Covering a patch of protein surface where greasy side chains lie among charged ones poses two demands at once: a binder has to shield the hydrophobic groups from water while leaving the charges solvated or paired. The site on the DnaA-homolog protein Hda, from Gammaproteobacteria, was of this kind, a mostly helical surface with leucines and a phenylalanine set among arginines.

The target sequence was: MASRLDWGQIYKLQPLSDEDKLQALQLRARLRGFEMPEDVCRFLLKRLDREMRSLFMTLDQLDRASITAQRKLTIPFVKEILKL

The starting design, a 63-residue helical minibinder, was: HLSKRERFEALIDALDDFMLKFLQGKDVSRIVQKVKNMLKREKDPELRNKIKMVLKLFKKLMQ

Predicted structure:
């Protein structure tokens, strides 16, 4: 009976750690059908806007660029696409 | 009757909406319930698995 209240504790304010954001980014990529390498995800979190909506849009941009260029998502390639 | 693609896009929109509201400290209970209802109705195995992955993430973030 105690475990049925797990969802009732959902509404606590909690800042997202970088690891939680990483998991969210990788899940978002997998939902779209591709795998975002962990090093690329960490690079994005370190260098770009911390708002997850912006990060998700960037993820979609990188996916399209990777497919068009037929190149793997690496930090050098990501820098090239995002003009960093 | 939503297509598979439309149901998939609805799941993505729900994830994006959850993350926006959660980071702002806003109530996400309606979004969580919406995704739970999506799972109850979804018959496609691929989409069911993706919905389960999203709910697992929500549960982890809310702990």
């Amino acid at each position: 009976m105690a475990s049925r209240l797990d969802w009732g504790q959902i509404y606590k304010l909690q800042p997202l750690s970088d690891e939680d954001k990483l998991q969210a980014l990788q899940l978002r990529a997998r939902l779209r059908g591709f795998e975002m390498p962990e090093d690329v995800c960490r690079f994005l979190l370190k260098r770009l806007d911390r708002e997850m909506r912006s990060l998700f849009m960037t993820l979609d941009q990188l996916d399209r660029a990777s497919i068009t260029a037929q190149r793997k998502l690496t930090i050098p390639f990501v820098k090239e696409i995002l003009k960093l | 009757h939503l297509s598979k693609r439309e149901r998939f896009e609805a799941l993505i929109d729900a994830l994006d909406d959850f993350m926006l509201k959660f980071l702002q400290g806003k109530d996400v209970s309606r979004i969580v319930q919406k995704v739970k209802n999506m799972l109850k109705r979804e018959k496609d195995p691929e989409l069911r698995n993706k919905i389960k992955m999203v709910l697992k993430l929500f549960k982890k973030l809310m702990q």

All structures and outcomes here were computed rather than measured, with each effect judged by comparing predicted interfaces. Each variant was made from the best design up to that point, its parent, and compared with it.

L57M, in the binder's third helix, was predicted to weaken binding. Methionine is about as large as leucine, but unbranched and more flexible. Neither the starting design nor this variant could be placed reliably on Hda, so no contact could account for the loss.

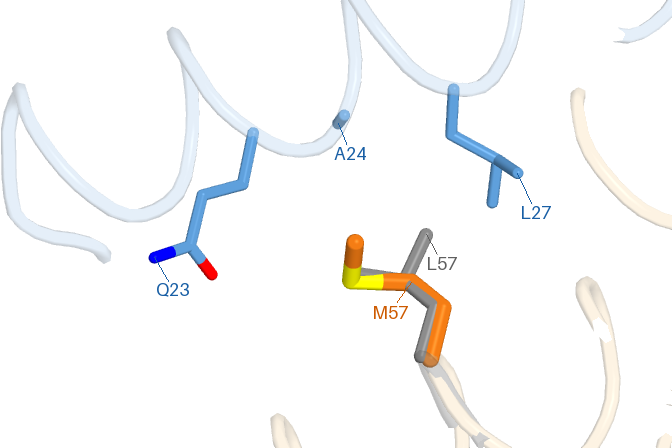
The L57M swap, with the old side chain in gray, the new one in orange, and target residues Gln23, Ala24 and Leu27 in blue. Throughout, dashed lines are the polar contacts of just the one model drawn; the text goes by what most predictions agree on, which may be fewer bonds.

With L15V, in the first helix, the design was predicted to bind worse. Its placement remained uncertain. Valine is shorter than leucine and branches at the beta carbon, which helices tolerate less well, and either property may have mattered.

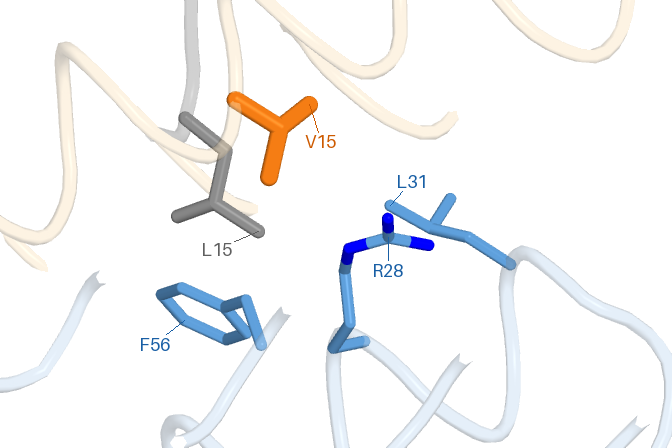
L15V beside target residues Arg28, Leu31 and Phe56.

K36R, in the second helix, left predicted binding about the same. The swap kept a long, positively charged side chain, and no dependable binding mode emerged.

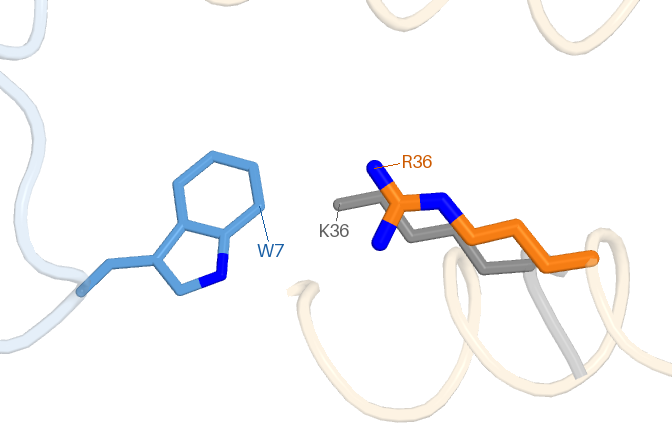
K36R with Trp7 of the target.

The charge reversal K59E, in the third helix, made no appreciable difference to predicted binding. With the binder's orientation unresolved, this said little about which charge the position preferred.

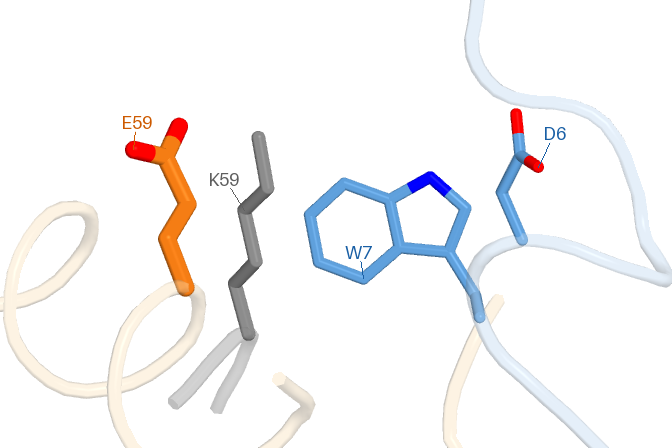
K59E with target residues Asp6 and Trp7.

F8W enlarged an aromatic side chain in the first helix, and the variant was predicted to bind much like its parent. The bigger ring did not settle the binder on the target.

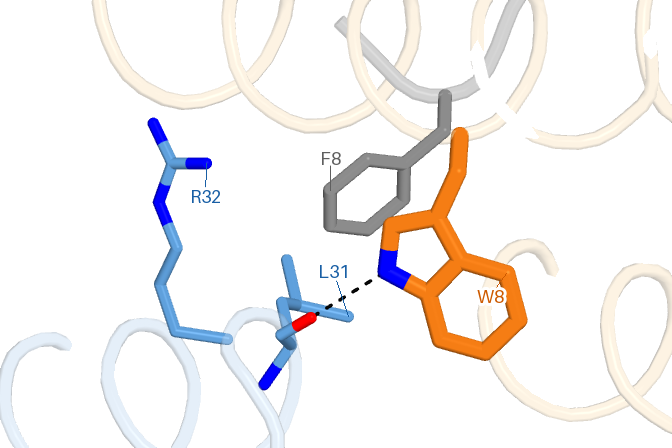
F8W alongside the target's Leu31 and Arg32.

After L55W, in the third helix, predicted binding was essentially unchanged. Here a bulky indole replaced an aliphatic side chain, again without a trustworthy interface to inspect.

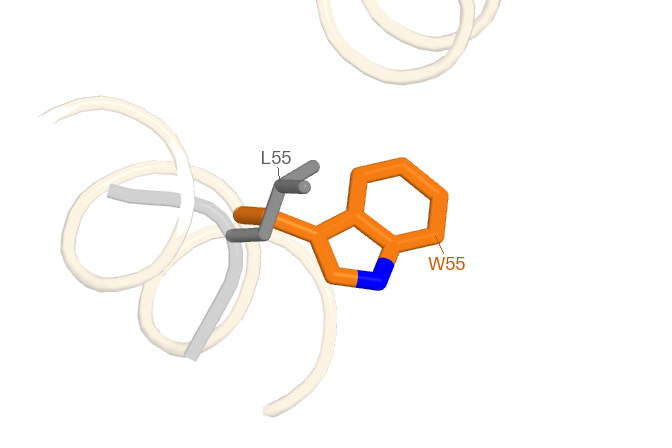
L55W, with no target residue near enough to be drawn.

I12L and M19I, made together in the first helix, were predicted to weaken binding. Both kept their positions hydrophobic, one removing a beta branch and the other adding one. The complex stayed ill defined, and the loss could not be assigned to either swap.

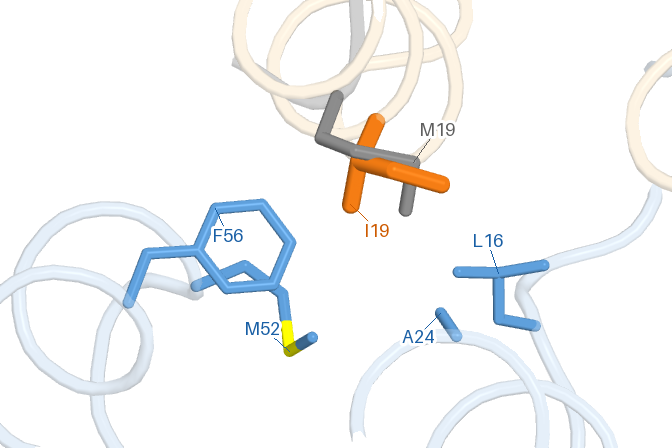
M19I amid target residues Leu16, Ala24, Met52 and Phe56.

A variant pairing L15I in the first helix with Q63Y at the binder's C-terminus was predicted to bind worse. There were no reliable contacts to compare. Isoleucine shares valine's beta branch, so the result echoed L15V, though the tyrosine could also have been responsible. The starting design remained the parent.

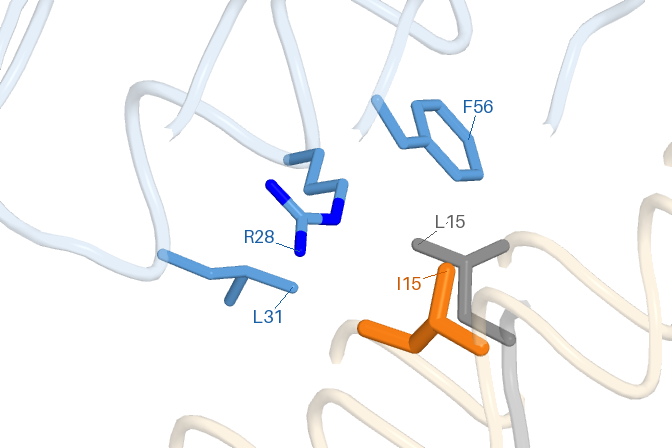
L15I with the target's Arg28, Leu31 and Phe56.

L15F put an aromatic ring at the same position and was predicted to strengthen binding greatly. The binder now took up a well-defined position, with its Phe15 nestled against Ala24, Leu27, Arg28, Leu31 and Phe56 of Hda. Those residues offered a largely nonpolar surface, counting the aliphatic stem of the arginine. A broad, flat ring probably filled that space in a way that leucine, valine and isoleucine could not. This variant became the parent.

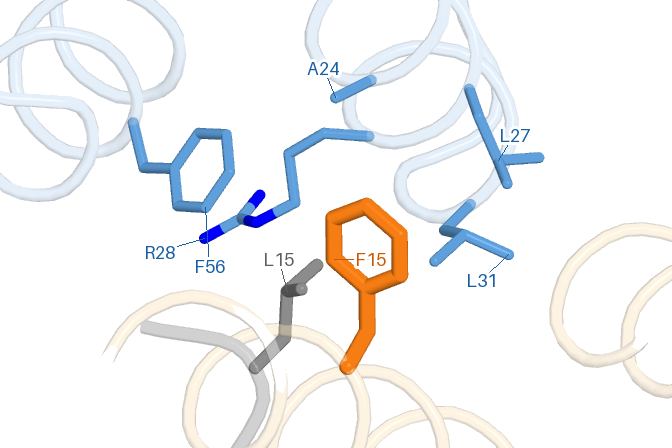
L15F among target residues Ala24, Leu27, Arg28, Leu31 and Phe56.

With D16Y, one residue further along the first helix, the design was predicted to bind far worse. The parent's Asp16 had formed a salt bridge with Hda's Arg28 and lain against both that residue and Phe56. With tyrosine there, the binder could no longer be placed with confidence. The lost charge, the added bulk or both might have been to blame.

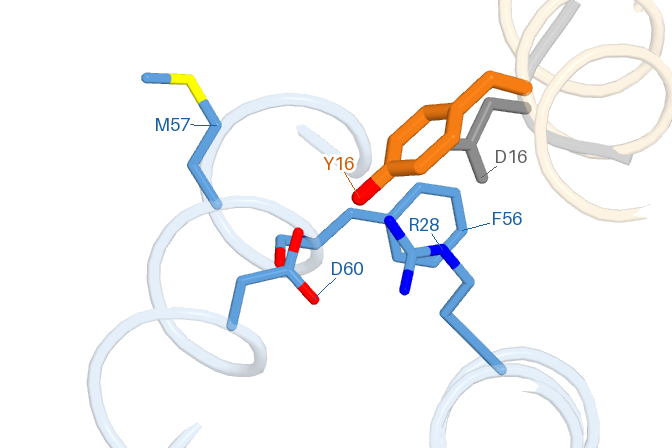
D16Y laid onto the parent's pose, with target residues Arg28, Phe56, Met57 and Asp60.

D16V was predicted to weaken binding severely as well. Valine could not pair with the target's Arg28, and the defined binding mode disappeared again. Since a small side chain and a large one both fared badly, the missing carboxylate was the likeliest common cause. The binder kept Asp16.

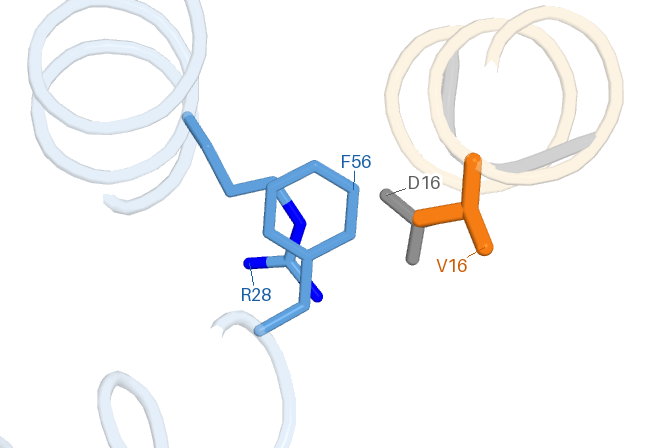
D16V superposed on the parent's pose, with target residues Arg28 and Phe56.

L20I in the first helix and Q33R in the second came together, and the variant was predicted to bind better. The binder's Leu20 had only grazed Hda's Arg53, whereas isoleucine rested against it. Binder position 33 made no consistent contact with the target as either glutamine or arginine. The closer fit at position 20 was a plausible contribution, but neither swap was tested alone, and both passed into the new parent.

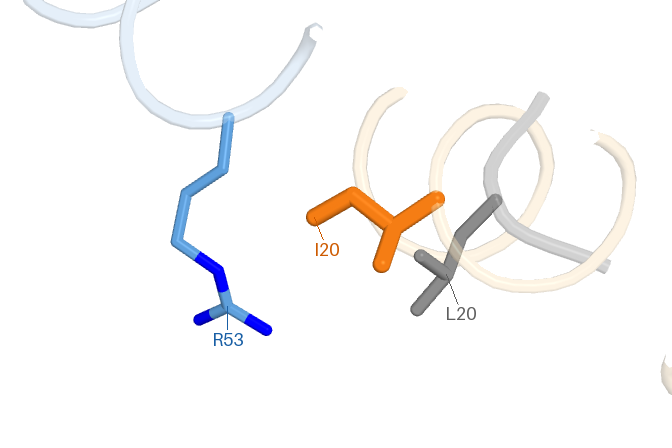
L20I next to Arg53 of the target.

L23S, toward the end of the first helix, was predicted to strengthen binding. The binder's Leu23 had touched Leu16 and Met52 of Hda, and the small, polar serine retained only the Leu16 contact. Meanwhile, binder Met19 reached target Leu16, and binder Ile20 reached target Met52. The swap may have let the neighboring side chains settle more favorably, and it was carried forward.

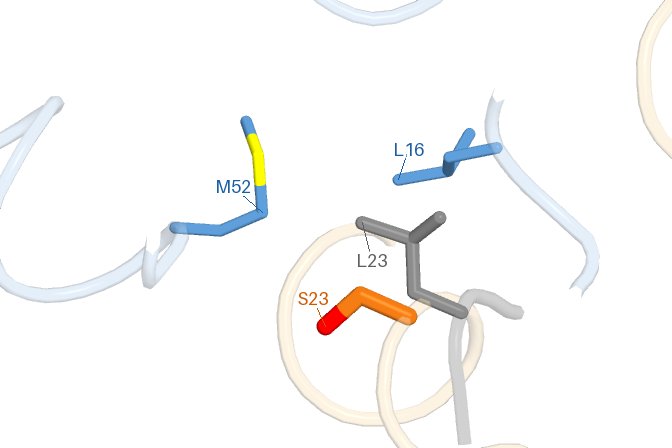
L23S with the target's Leu16 and Met52.

Combining F15Q with G25A, in the loop after the first helix, gave a variant predicted to bind worse. Of the Hda residues that had surrounded the ring, glutamine held on to Leu27 alone, and the light touch of binder Gly25 on target Pro15 was also lost. The binder shifted, bringing its Lys60 against the target's Gln23. A polar amide was probably a poor match for the nonpolar pocket, although the alanine's share could not be separated out. Neither swap was kept.

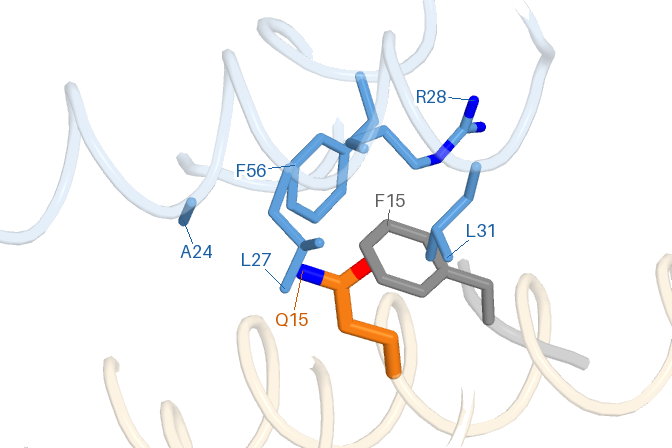
F15Q with target residues Ala24, Leu27, Arg28, Leu31 and Phe56.

M19L, in the first helix, had little effect on predicted binding. Leucine preserved the contacts with Hda's Ala24 and Phe56 but lacked the one that the longer methionine had made with Leu16. That contact seemed dispensable, and the parent stayed as it was.

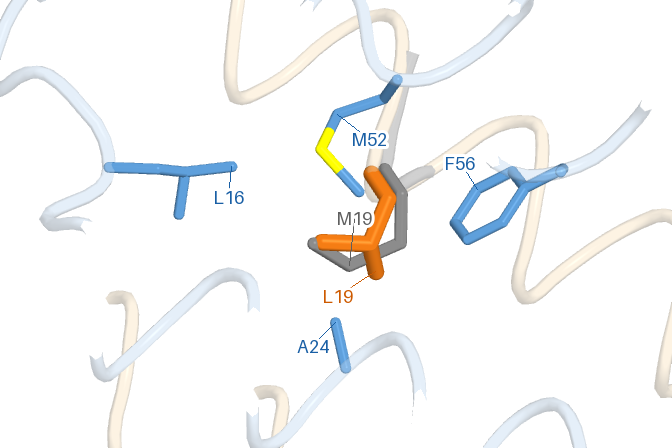
M19L shown with the target's Leu16, Ala24, Met52 and Phe56.

The S23F variant was predicted to bind about as well as its parent. Where serine had touched Hda's Leu16, the ring met Ser17, Asp20, Lys21 and Met52, and binder Leu57 gained a contact with target Gln23. However, the binder's Met19, Phe22 and Leu61 all came away from target Leu16, so gains and losses may have canceled. Because phenylalanine matched serine, small size alone could not explain the earlier benefit of L23S. Serine was retained.

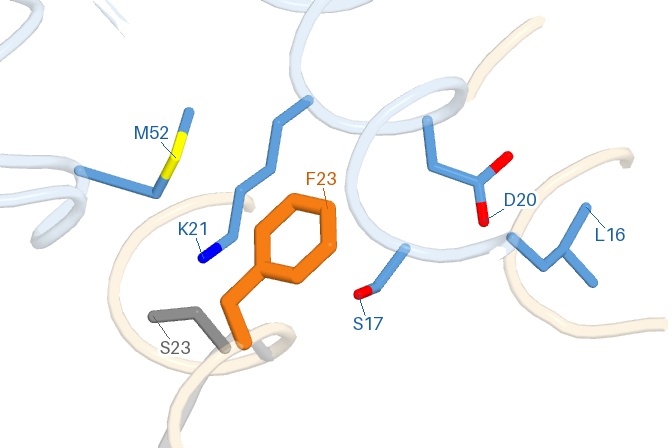
S23F with target residues Leu16, Ser17, Asp20, Lys21 and Met52.

The best design overall carried L15F, L20I, L23S and Q33R. It had a confidently modelled interface and was predicted to bind far better than the start.

Its sequence was: HLSKRERFEALIDAFDDFMIKFSQGKDVSRIVRKVKNMLKREKDPELRNKIKMVLKLFKKLMQ

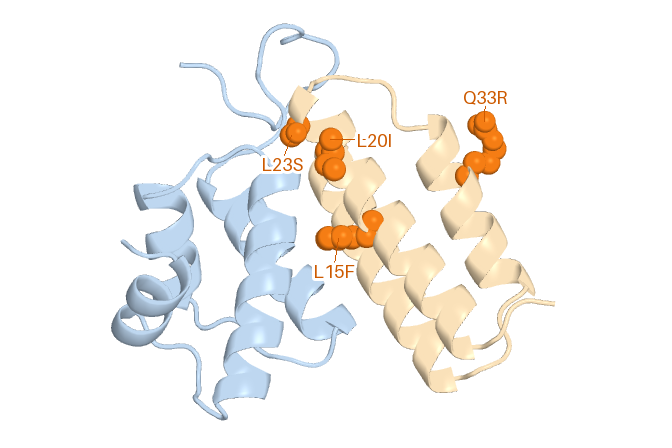
The whole final complex, with the target in pale blue, the binder in pale orange, and the side chains that differ from the start as orange spheres.

What the predictions favored against Hda was, above all, an aromatic anchor with an acid beside it on the binder's first helix. Phenylalanine at position 15 occupied the patch formed by the target's Ala24, Leu27, Arg28, Leu31 and Phe56, while aspartate at 16 paired with that same arginine. Further along the binder, methionine and leucine served about equally at 19, isoleucine at 20 was favored in company with Arg33, and either serine or phenylalanine suited 23.

The rest of the modelled interface was supported more by the structure than by the swaps. The binder's hydrophobic Phe8, Ile12 and Val54 gathered around target Leu31, its Met53 and Leu57 covered target Leu27, and its Phe22 and Leu61 met target Leu16. Among the polar groups, binder Glu9 paired with target Arg32, binder Lys50 hydrogen-bonded to the backbone of target Leu31, and binder Lys60 formed a salt bridge with Hda's Asp20 and a hydrogen bond with its Gln23.

The predictions argued most strongly against giving up the acid at binder position 16 or settling for an aliphatic side chain at 15. They also disfavored glutamine at 15, seen only alongside another swap, and both L57M and the I12L and M19I pair, tried only before the binder had a defined place on the target.